Antibody Fv variants against an actinomycete molybdopterin synthase sulfur carrier subunit

The binder covered the C-terminal tail of this molybdopterin synthase sulfur carrier subunit, the neighbouring strands and the start of a short helix.

Target sequence: MATLRLFASAREAAGCGSDTFPEKSVGALLDAAIGRYGTPFAEVLPTCRVWLNGEEADRETALQDSDEVAVLPPVSGGL

Starting Fv: VH: QVQLQESGPGLVKPSETLSLTCTVSGYSSSTDYNDNWIRQPFGKGLEWMGYIKNDGEINFNPSLKNRVTISRDTSKNQFSLKLSSVTAADTAVYYCARLDQTPYRVYWGQGTTVTVSS VL: DIQMTQSPSSLSASVGDRVTITCRASQDINEYLNWYQQKPGKAPKLLIYYAELLASGVPSRFSGSGSGTDYTFTISSLQPEDIATYFCQQNDSDTVTFGGGTKLEIK

Computed backbone of the complex, before any changes:
């Protein structure tokens, strides 16, 4: 299972900072996360950047069991 | 590679206005960026002075709020700081900095020393 | 206004040591925390963002962790080029505050 890491407002919206998903692509994992966490997360996600193992990733990118997907909301301060 | 460069007078008399400009060069693909002024007295910590976002939103450090103005001239790729009614306590190195969130990077100018002295 | 309490204010360690620096925020800052390195006469350099993510080009001996109000910065094996002052910085609110800094020296 791949790991989802949630930061800042994405963590608040989901109610957790880390979770695991069996899905085999970034997009499928994020869709499953929307289903699991509900509307607050679904509303935050479009504002966020998504990384796979520290690199930008498309929704089509395949996932392996050791992979980490990170959801990074924009910062509210200047730096 | 975004580059920032501070410019302005290095010496300002007490009670006058400190005025600095930061020129931004290089290519940035981000549309979500924040431009900041930060200062540092010699041998001391960093003090954030304020920012201006790409959409024009401005915020200031509450302790400086009544003395600080920040503005942008997008036609010149510049943003500016004015600090009114300066005293010797405003002597510091002044930095401009840009946060770019794609990827997450903070670009700093080299810093410019401003001395407030009679 | 969010206060950042950084400790220790100075630290002396040997090459190869594990170094730990802490920051405590006056309120939950939700992992909106950066760590900076500043060498004498230079601008700060971003090392860590979102409390734990390495900035581009930063060596893996640097790491960050924490949540809520308590955050930790670690150098797993101190190198001679790591002599600097280190700052934490929060950006959870529409203002920015820095910790007081930690001056790191090699003994």
């Amino acid at each position: 299972m791949a790991t989802l890491r949630l930061f800042a407002s994405a963590r608040e919206a989901a109610g957790c900072g880390s979770d695991t998903f069996p899905e085999k692509s970034v997009g499928a994992l994020l869709d499953a996360a929307i289903g699991r966490y509900g509307t607050p997360f679904a509303e935050v996600l479009p504002t966020c950047r998504v990384w796979l193992n520290g690199e930008e990733a498309d929704r089509e990118t395949a996932l392996q069991d050791s992979d980490e997907v990170a959801v990074l909301p924009p910062v509210s301060g200047g730096l | 590679q975004v580059q920032l460069q501070e410019s302005g007078p290095g010496l300002v008399k007490p009670s006058e206005t400190l005025s600095l400009t930061c020129t931004v060069s290089g290519y940035s693909s981000s549309t979500d960026y924040n431009d900041n002024w930060i200062r540092q007295p010699f041998g001391k910590g960093l003090e954030w002075m304020g920012y201006i976002k790409n959409d024009g939103e401005i915020n200031f450090n509450p302790s400086l709020k009544n003395r600080v103005t920040i503005s942008r001239d997008t036609s010149k790729n510049q943003f500016s700081l004015k600090l009114s009614s300066v005293t010797a306590a405003d002597t510091a190195v002044y930095y401009c900095a840009r946060l770019d969130q794609t990827p997450y990077r903070v670009y700093w100018g080299q810093g410019t020393t401003v001395t407030v002295s009679s | 206004d969010i206060q950042m309490t950084q400790s220790p204010s100075s630290l002396s360690a040997s090459v190869g040591d594990r170094v730990t620096i802490t920051c405590r925020a006056s309120q939950d800052i939700n992992e909106y925390l950066n760590w900076y390195q500043q060498k004498p006469g230079k601008a700060p350099k971003l090392l860590i963002y979102y409390a734990e993510l390495l900035a581009s080009g930063v060596p893996s001996r640097f790491s960050g962790s924490g949540s809520g109000t308590d955050y930790t910065f670690t150098i797993s094996s101190l190198q001679p080029e790591d002599i600097a002052t280190y700052f934490c910085q929060q950006n959870d609110s529409d203002t920015v505050t820095f910790g007081g800094g930690t001056k790191l020296e090699i003994k």

Binder residues are labelled heavy or light, and unlabelled residues belong to the target; numbering is sequential along each chain and follows no antibody scheme. Initially the tail, V75 to L79, lay between the two antibody chains, while light CDR-L1 and CDR-L2 covered R5, F7, A8, R11, E12 and L72. All structures and binding outcomes were computed, and none was measured.

1. Light Y32→W/light S93→F lowered predicted affinity relative to the starting design. In CDR-L1, tryptophan still packed against A8 and V75 but lacked the tyrosine's hydrogen bond to the P74 backbone, and neighbouring light E31 lost its bond to A8. Light F93 preserved the main-chain bond to G77, so the cost probably arose in CDR-L1.

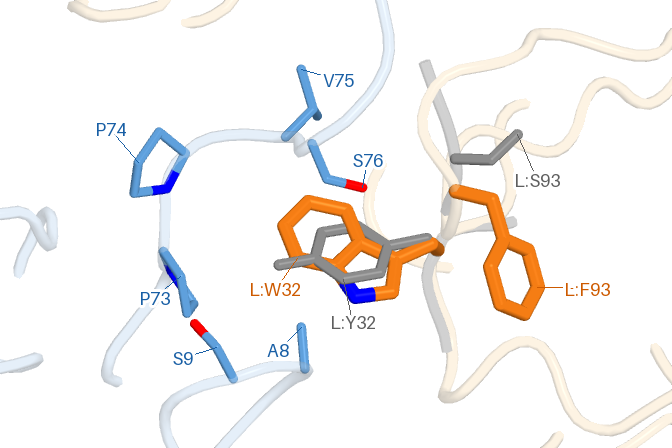
Light Y32→W/light S93→F near A8, P74, V75 and S76, with old side chains gray, new ones orange and target residues blue. Only one of the repeated predictions is pictured each time, with dashes for its possible hydrogen bonds; the description keeps to bonds found in a majority of the models.

2. Heavy N34→T/heavy L99→R/heavy Y104→F was predicted to boost binding and became the running best. In CDR-H3, arginine kept the leucine's packing, reached V75 and added hydrogen bonds to the G77 and G78 backbone. Such a donor suits exposed glycine carbonyls, and may have outweighed the bonds to G77 and L79 given up by heavy T34 and heavy F104, respectively.

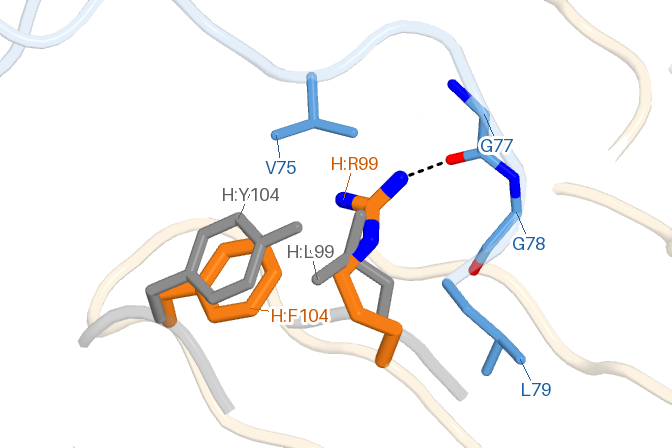
Heavy L99→R/heavy Y104→F with V75, G77, G78 and L79.

3. Heavy Q101→E/light D94→N left predicted affinity about the same, and the running best stood. The CDR-H3 glutamine's contacts with P74 and the V75 backbone faded, while light N94 gained a main-chain bond to S76. Either the changes offset each other or neither mattered much.

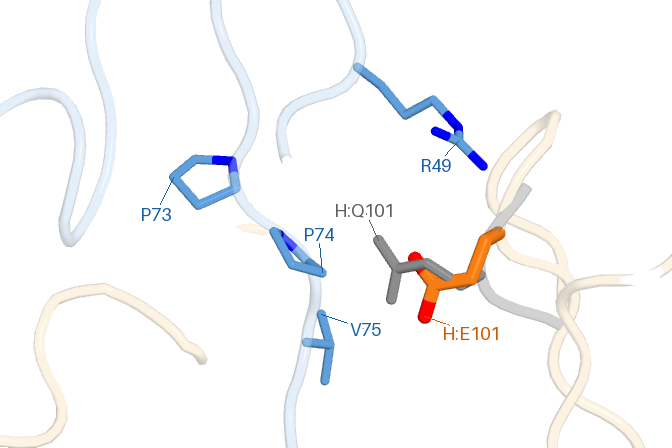
Heavy Q101→E with R49, P74 and V75.

4. Heavy Q101→M/light Y32→W/light N91→F was expected to reduce affinity sharply. Heavy M101 packed against R49, W51 and V75, but all three replacements gave up hydrogen bonds to the target backbone. Light N91, in CDR-L3, had bonded to G77 and L79, whereas phenylalanine offered only packing. Nonpolar bulk apparently could not replace these polar contacts.

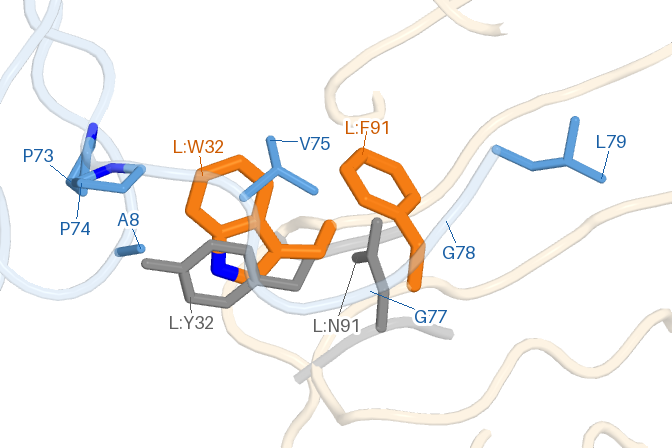
Light Y32→W/light N91→F with A8, P73 to V75 and G77 to L79.

5. With heavy N36→Y/heavy Y51→K/light E31→L, predicted affinity was far lower. The original residues had held G77 to L79 and formed a salt bridge with R11. The complex could not be modelled reliably, so the new contacts and each mutation's share remained unknown.

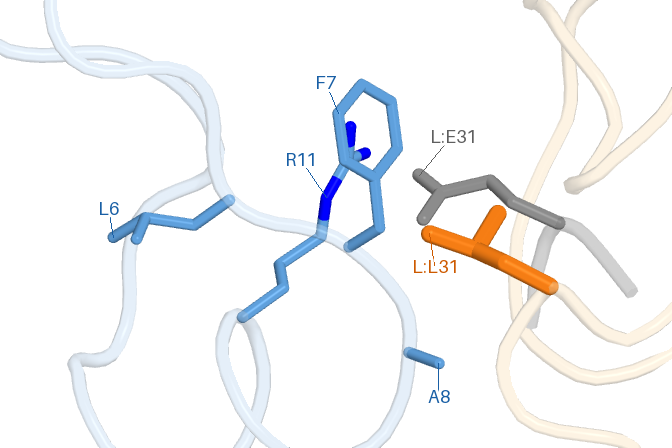
Light E31→L with F7, A8 and R11.

6. Heavy T102→K/light D28→Q/light Y32→I was predicted to diminish binding. Heavy K102 gained a salt bridge to E56, and light position 28 stayed off the target. Isoleucine retained the packing on A8 and V75 but had no hydroxyl for the P74 backbone, and light E31 again lost its bond to A8, which plausibly outweighed the gain.

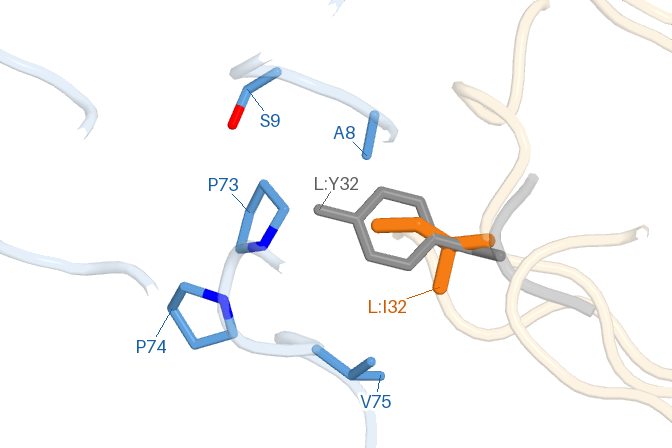
Light Y32→I with A8, P74 and V75.

7. Predicted affinity fell with heavy Q101→F/light N91→Y/light V96→Y. Heavy F101 traded a hydrogen bond to V75 for packing. Both CDR-L3 tyrosines bonded to S76, but neither kept its predecessor's contact with L79, and the salt bridge from light E31 to R11 disappeared. The larger rings may have displaced the tail.

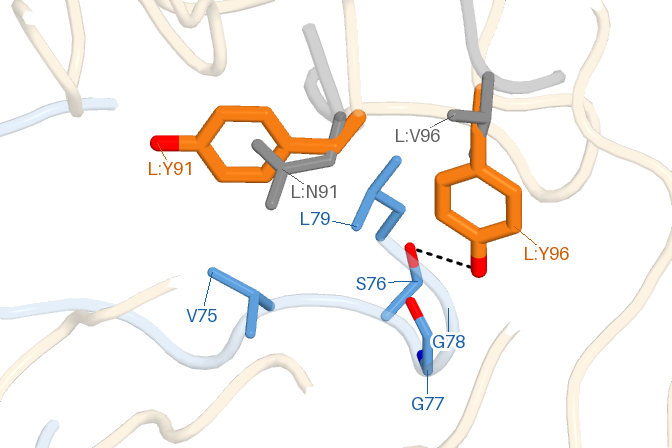
Light N91→Y/light V96→Y with V75 to L79.

8. Heavy Q101→N/light E31→W/light S93→N had little effect on predicted affinity and was not retained. Heavy N101 disengaged, while light N93 added a main-chain bond to S76. Tryptophan exchanged the glutamate's polar contacts for packing on A8, R11 and E12. Light E52 took over the salt bridge to R11, perhaps compensating.

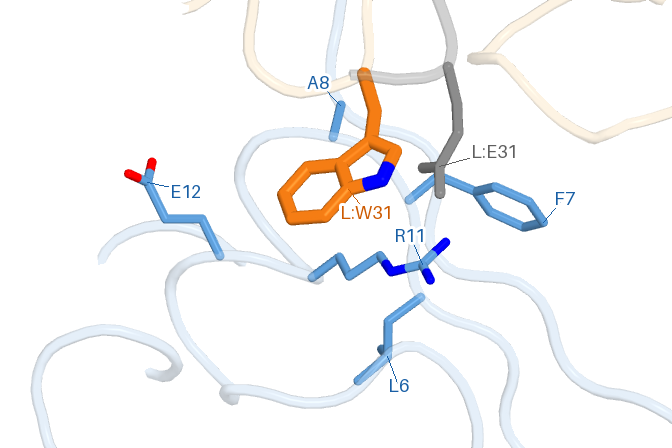
Light E31→W with A8, R11 and E12.

9. Heavy Y51→T/light E52→V/light D92→N was likewise predicted to be neutral and was set aside. In CDR-L2, valine still packed against F7 but could not pair with R5. Heavy T51 touched only G78, and light position 92 stayed marginal. The R5 salt bridge therefore seemed dispensable.

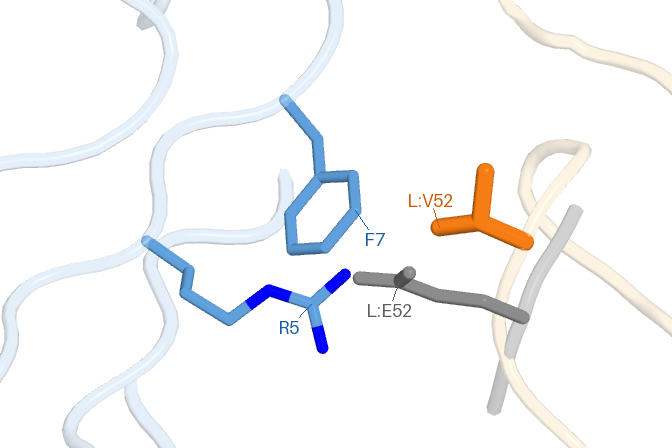
Light E52→V with R5 and F7.

10. Heavy N36→Y/light N30→K was expected to reduce affinity. The CDR-H1 tyrosine made more contacts with the tail than asparagine had, but heavy T34, Y51 and R99 each lost one, suggesting crowding. Light K30 merely packed against E12, without the asparagine's hydrogen bonds to A8 and E12.

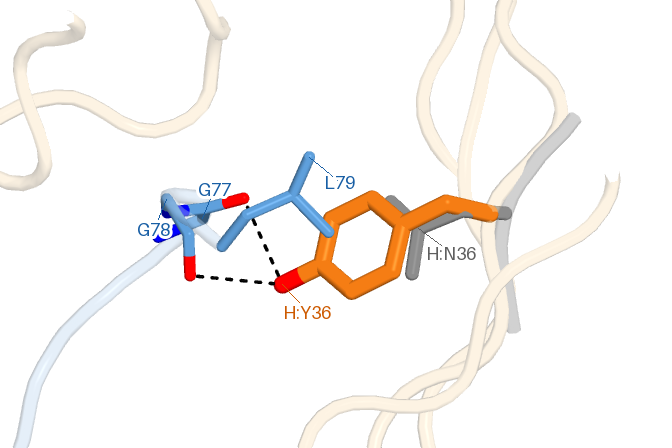
Heavy N36→Y with G77, G78 and L79.

11. Heavy T31→S/light E31→D raised predicted affinity greatly and became the running best. Heavy position 31 was off the target throughout. Aspartate kept the bond to the A8 backbone and the salt bridge to R11, and light N34 gained a bond to L79. The shorter acid may have held these contacts with less flexibility, although the contacts alone did not explain so large a gain.

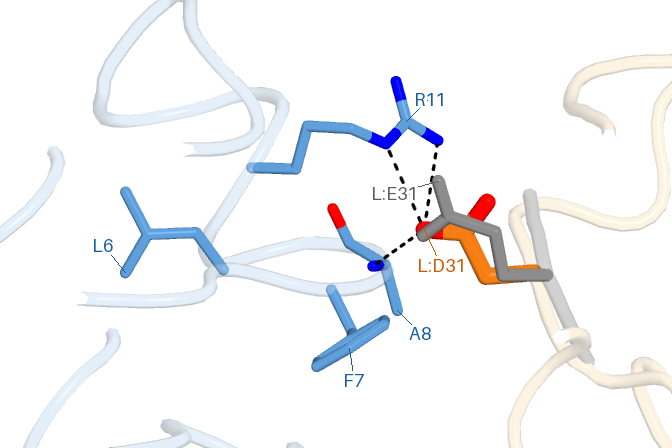
Light E31→D with F7, A8 and R11.

12. Heavy R99→L/heavy V106→Y/light E52→R was predicted to diminish binding severely. Leucine retained packing but surrendered the hydrogen bonds to G77 and G78, while heavy Y106 added packing on L79. Light R52 put positive charge beside R5 and R11. Since valine had been tolerated there, repulsion was a likelier contributor than the missing salt bridge.

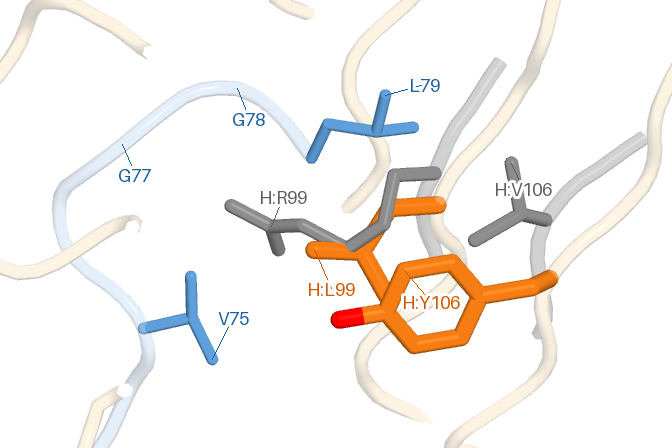
Heavy R99→L/heavy V106→Y with V75, G77, G78 and L79.

13. For heavy F104→N/light N34→D, predicted affinity was much lower. The phenylalanine had only grazed V75 and L79, and asparagine made no lasting contact. In CDR-L1, aspartate lost the hydrogen bond to the L79 backbone. An acid cannot normally donate that bond and may have been repelled by the chain's terminal carboxylate.

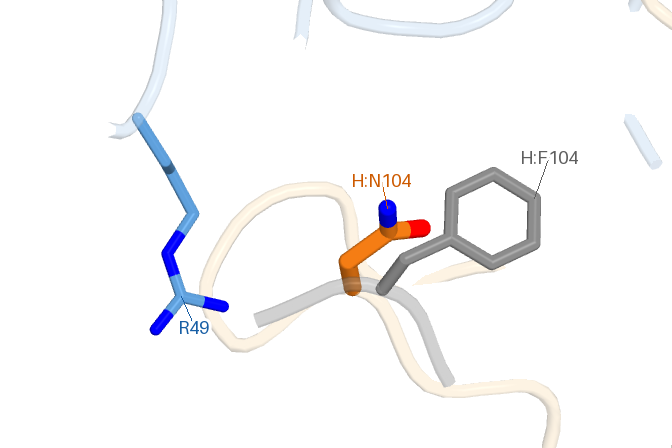
Heavy F104→N near R49, with the old binder laid onto the new pose.

14. Heavy T34→Y/heavy N36→R/light L53→P caused a large drop in predicted affinity. The small heavy residues had lined the space around G78 and L79, and the leucine had packed against F7 and W51. Crowding of the tail or distortion of CDR-L2 was plausible, but no dependable pose emerged to support either.

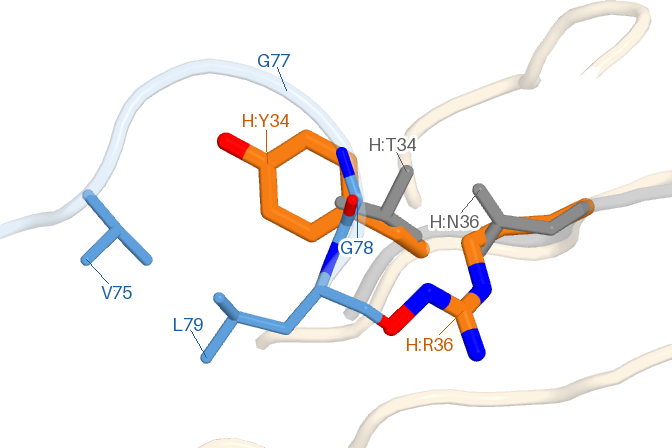
Heavy T34→Y/heavy N36→R with V75, G77, G78 and L79.

15. Light Y32→G/light Y49→K/light Y50→F was expected to reduce affinity greatly. Glycine abandoned A8, P74 and V75, and lysine replaced a hydrogen bond to W51 with packing. Light F50 still covered F7 and L72 but lacked the hydroxyl for the P73 backbone. The combined loss of all three hydroxyls probably contributed.

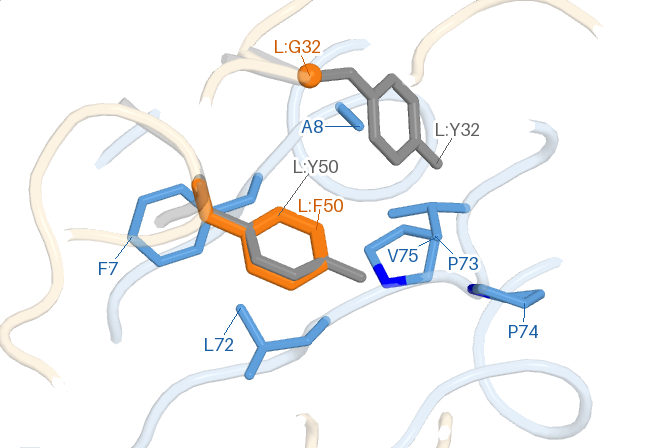
Light Y32→G/light Y50→F with F7, A8 and L72 to V75.

16. Predicted affinity was also far lower with light Y32→R/light Y50→H. Arginine kept the bond to P74 but lost the packing on A8 and V75, whereas histidine kept its packing but lost the bond to P73. Tyrosine may suit both sites because it supplies a ring and a donor together.

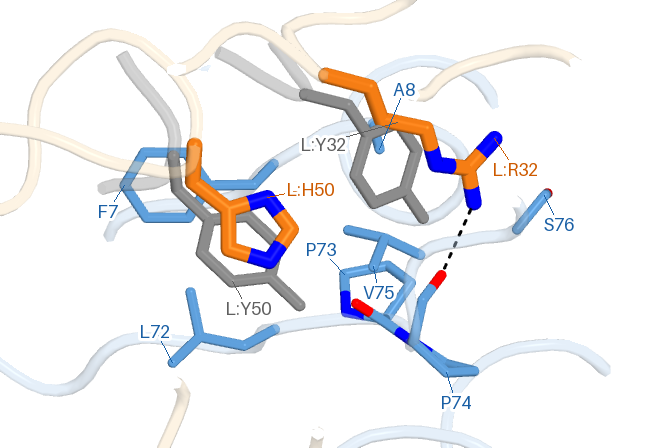
Light Y32→R/light Y50→H with F7, A8 and L72 to V75.

17. Heavy N36→H/light L53→G was predicted to diminish binding strongly. Histidine packed against G78 and L79 without the asparagine's bond to the L79 backbone, and heavy R99 lost its bond to G77. Glycine left F7 and W51 without the leucine's hydrophobic cover. Either site could have accounted for the loss.

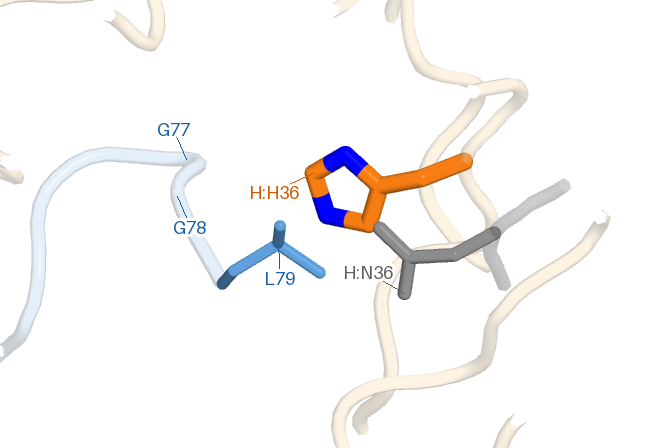
Heavy N36→H with G77, G78 and L79.

18. Heavy N54→D/heavy P103→R/light A55→Q was expected to enhance affinity and was carried forward. None of these positions held a lasting target contact before or after. Heavy F104, however, newly packed against R49, W51 and E55, while heavy T102 left E56. Removing the adjacent proline may have let CDR-H3 settle onto this surface.

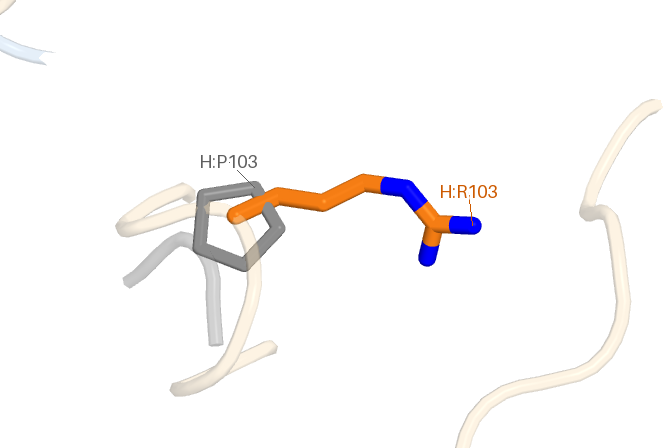
Heavy P103→R, with no target residue close enough to be drawn.

The best design was variant 18, which also carried the mutations of variants 2 and 11. Its interface was modelled with confidence, and its predicted affinity was far higher than at the start.

Final Fv: VH: QVQLQESGPGLVKPSETLSLTCTVSGYSSSSDYTDNWIRQPFGKGLEWMGYIKDDGEINFNPSLKNRVTISRDTSKNQFSLKLSSVTAADTAVYYCARRDQTRFRVYWGQGTTVTVSS VL: DIQMTQSPSSLSASVGDRVTITCRASQDINDYLNWYQQKPGKAPKLLIYYAELLQSGVPSRFSGSGSGTDYTFTISSLQPEDIATYFCQQNDSDTVTFGGGTKLEIK

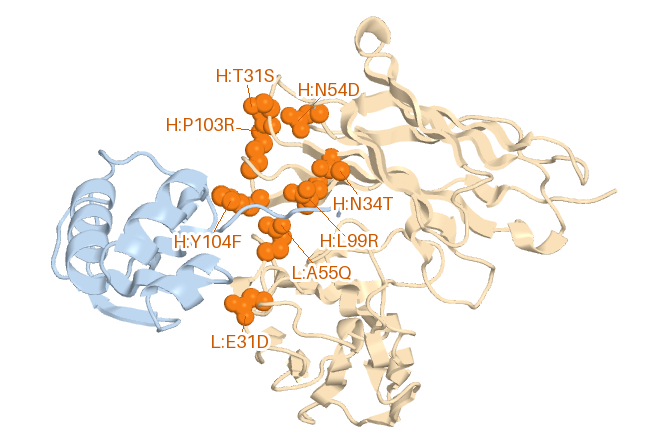
The final complex, with the target pale blue, the binder pale orange and side chains differing from the start as orange spheres.

Although mutations were never tested singly, the predictions favored hydrogen-bond donors around the tail backbone: arginine at heavy 99 and compact asparagines at heavy 36, light 34 and light 91. They favored tyrosines at light 32 and 50, which combined packing with bonds to P74 and P73, and a short acid at light 31 facing R11. Hydrophobic cover came from light L53 over F7 and W51, and from heavy F104 over W51 and the adjacent charged residues. The predictions argued against enlarging heavy 36 or light 91, replacing either tyrosine, and placing an acid beside L79 or positive charge beside R5 and R11.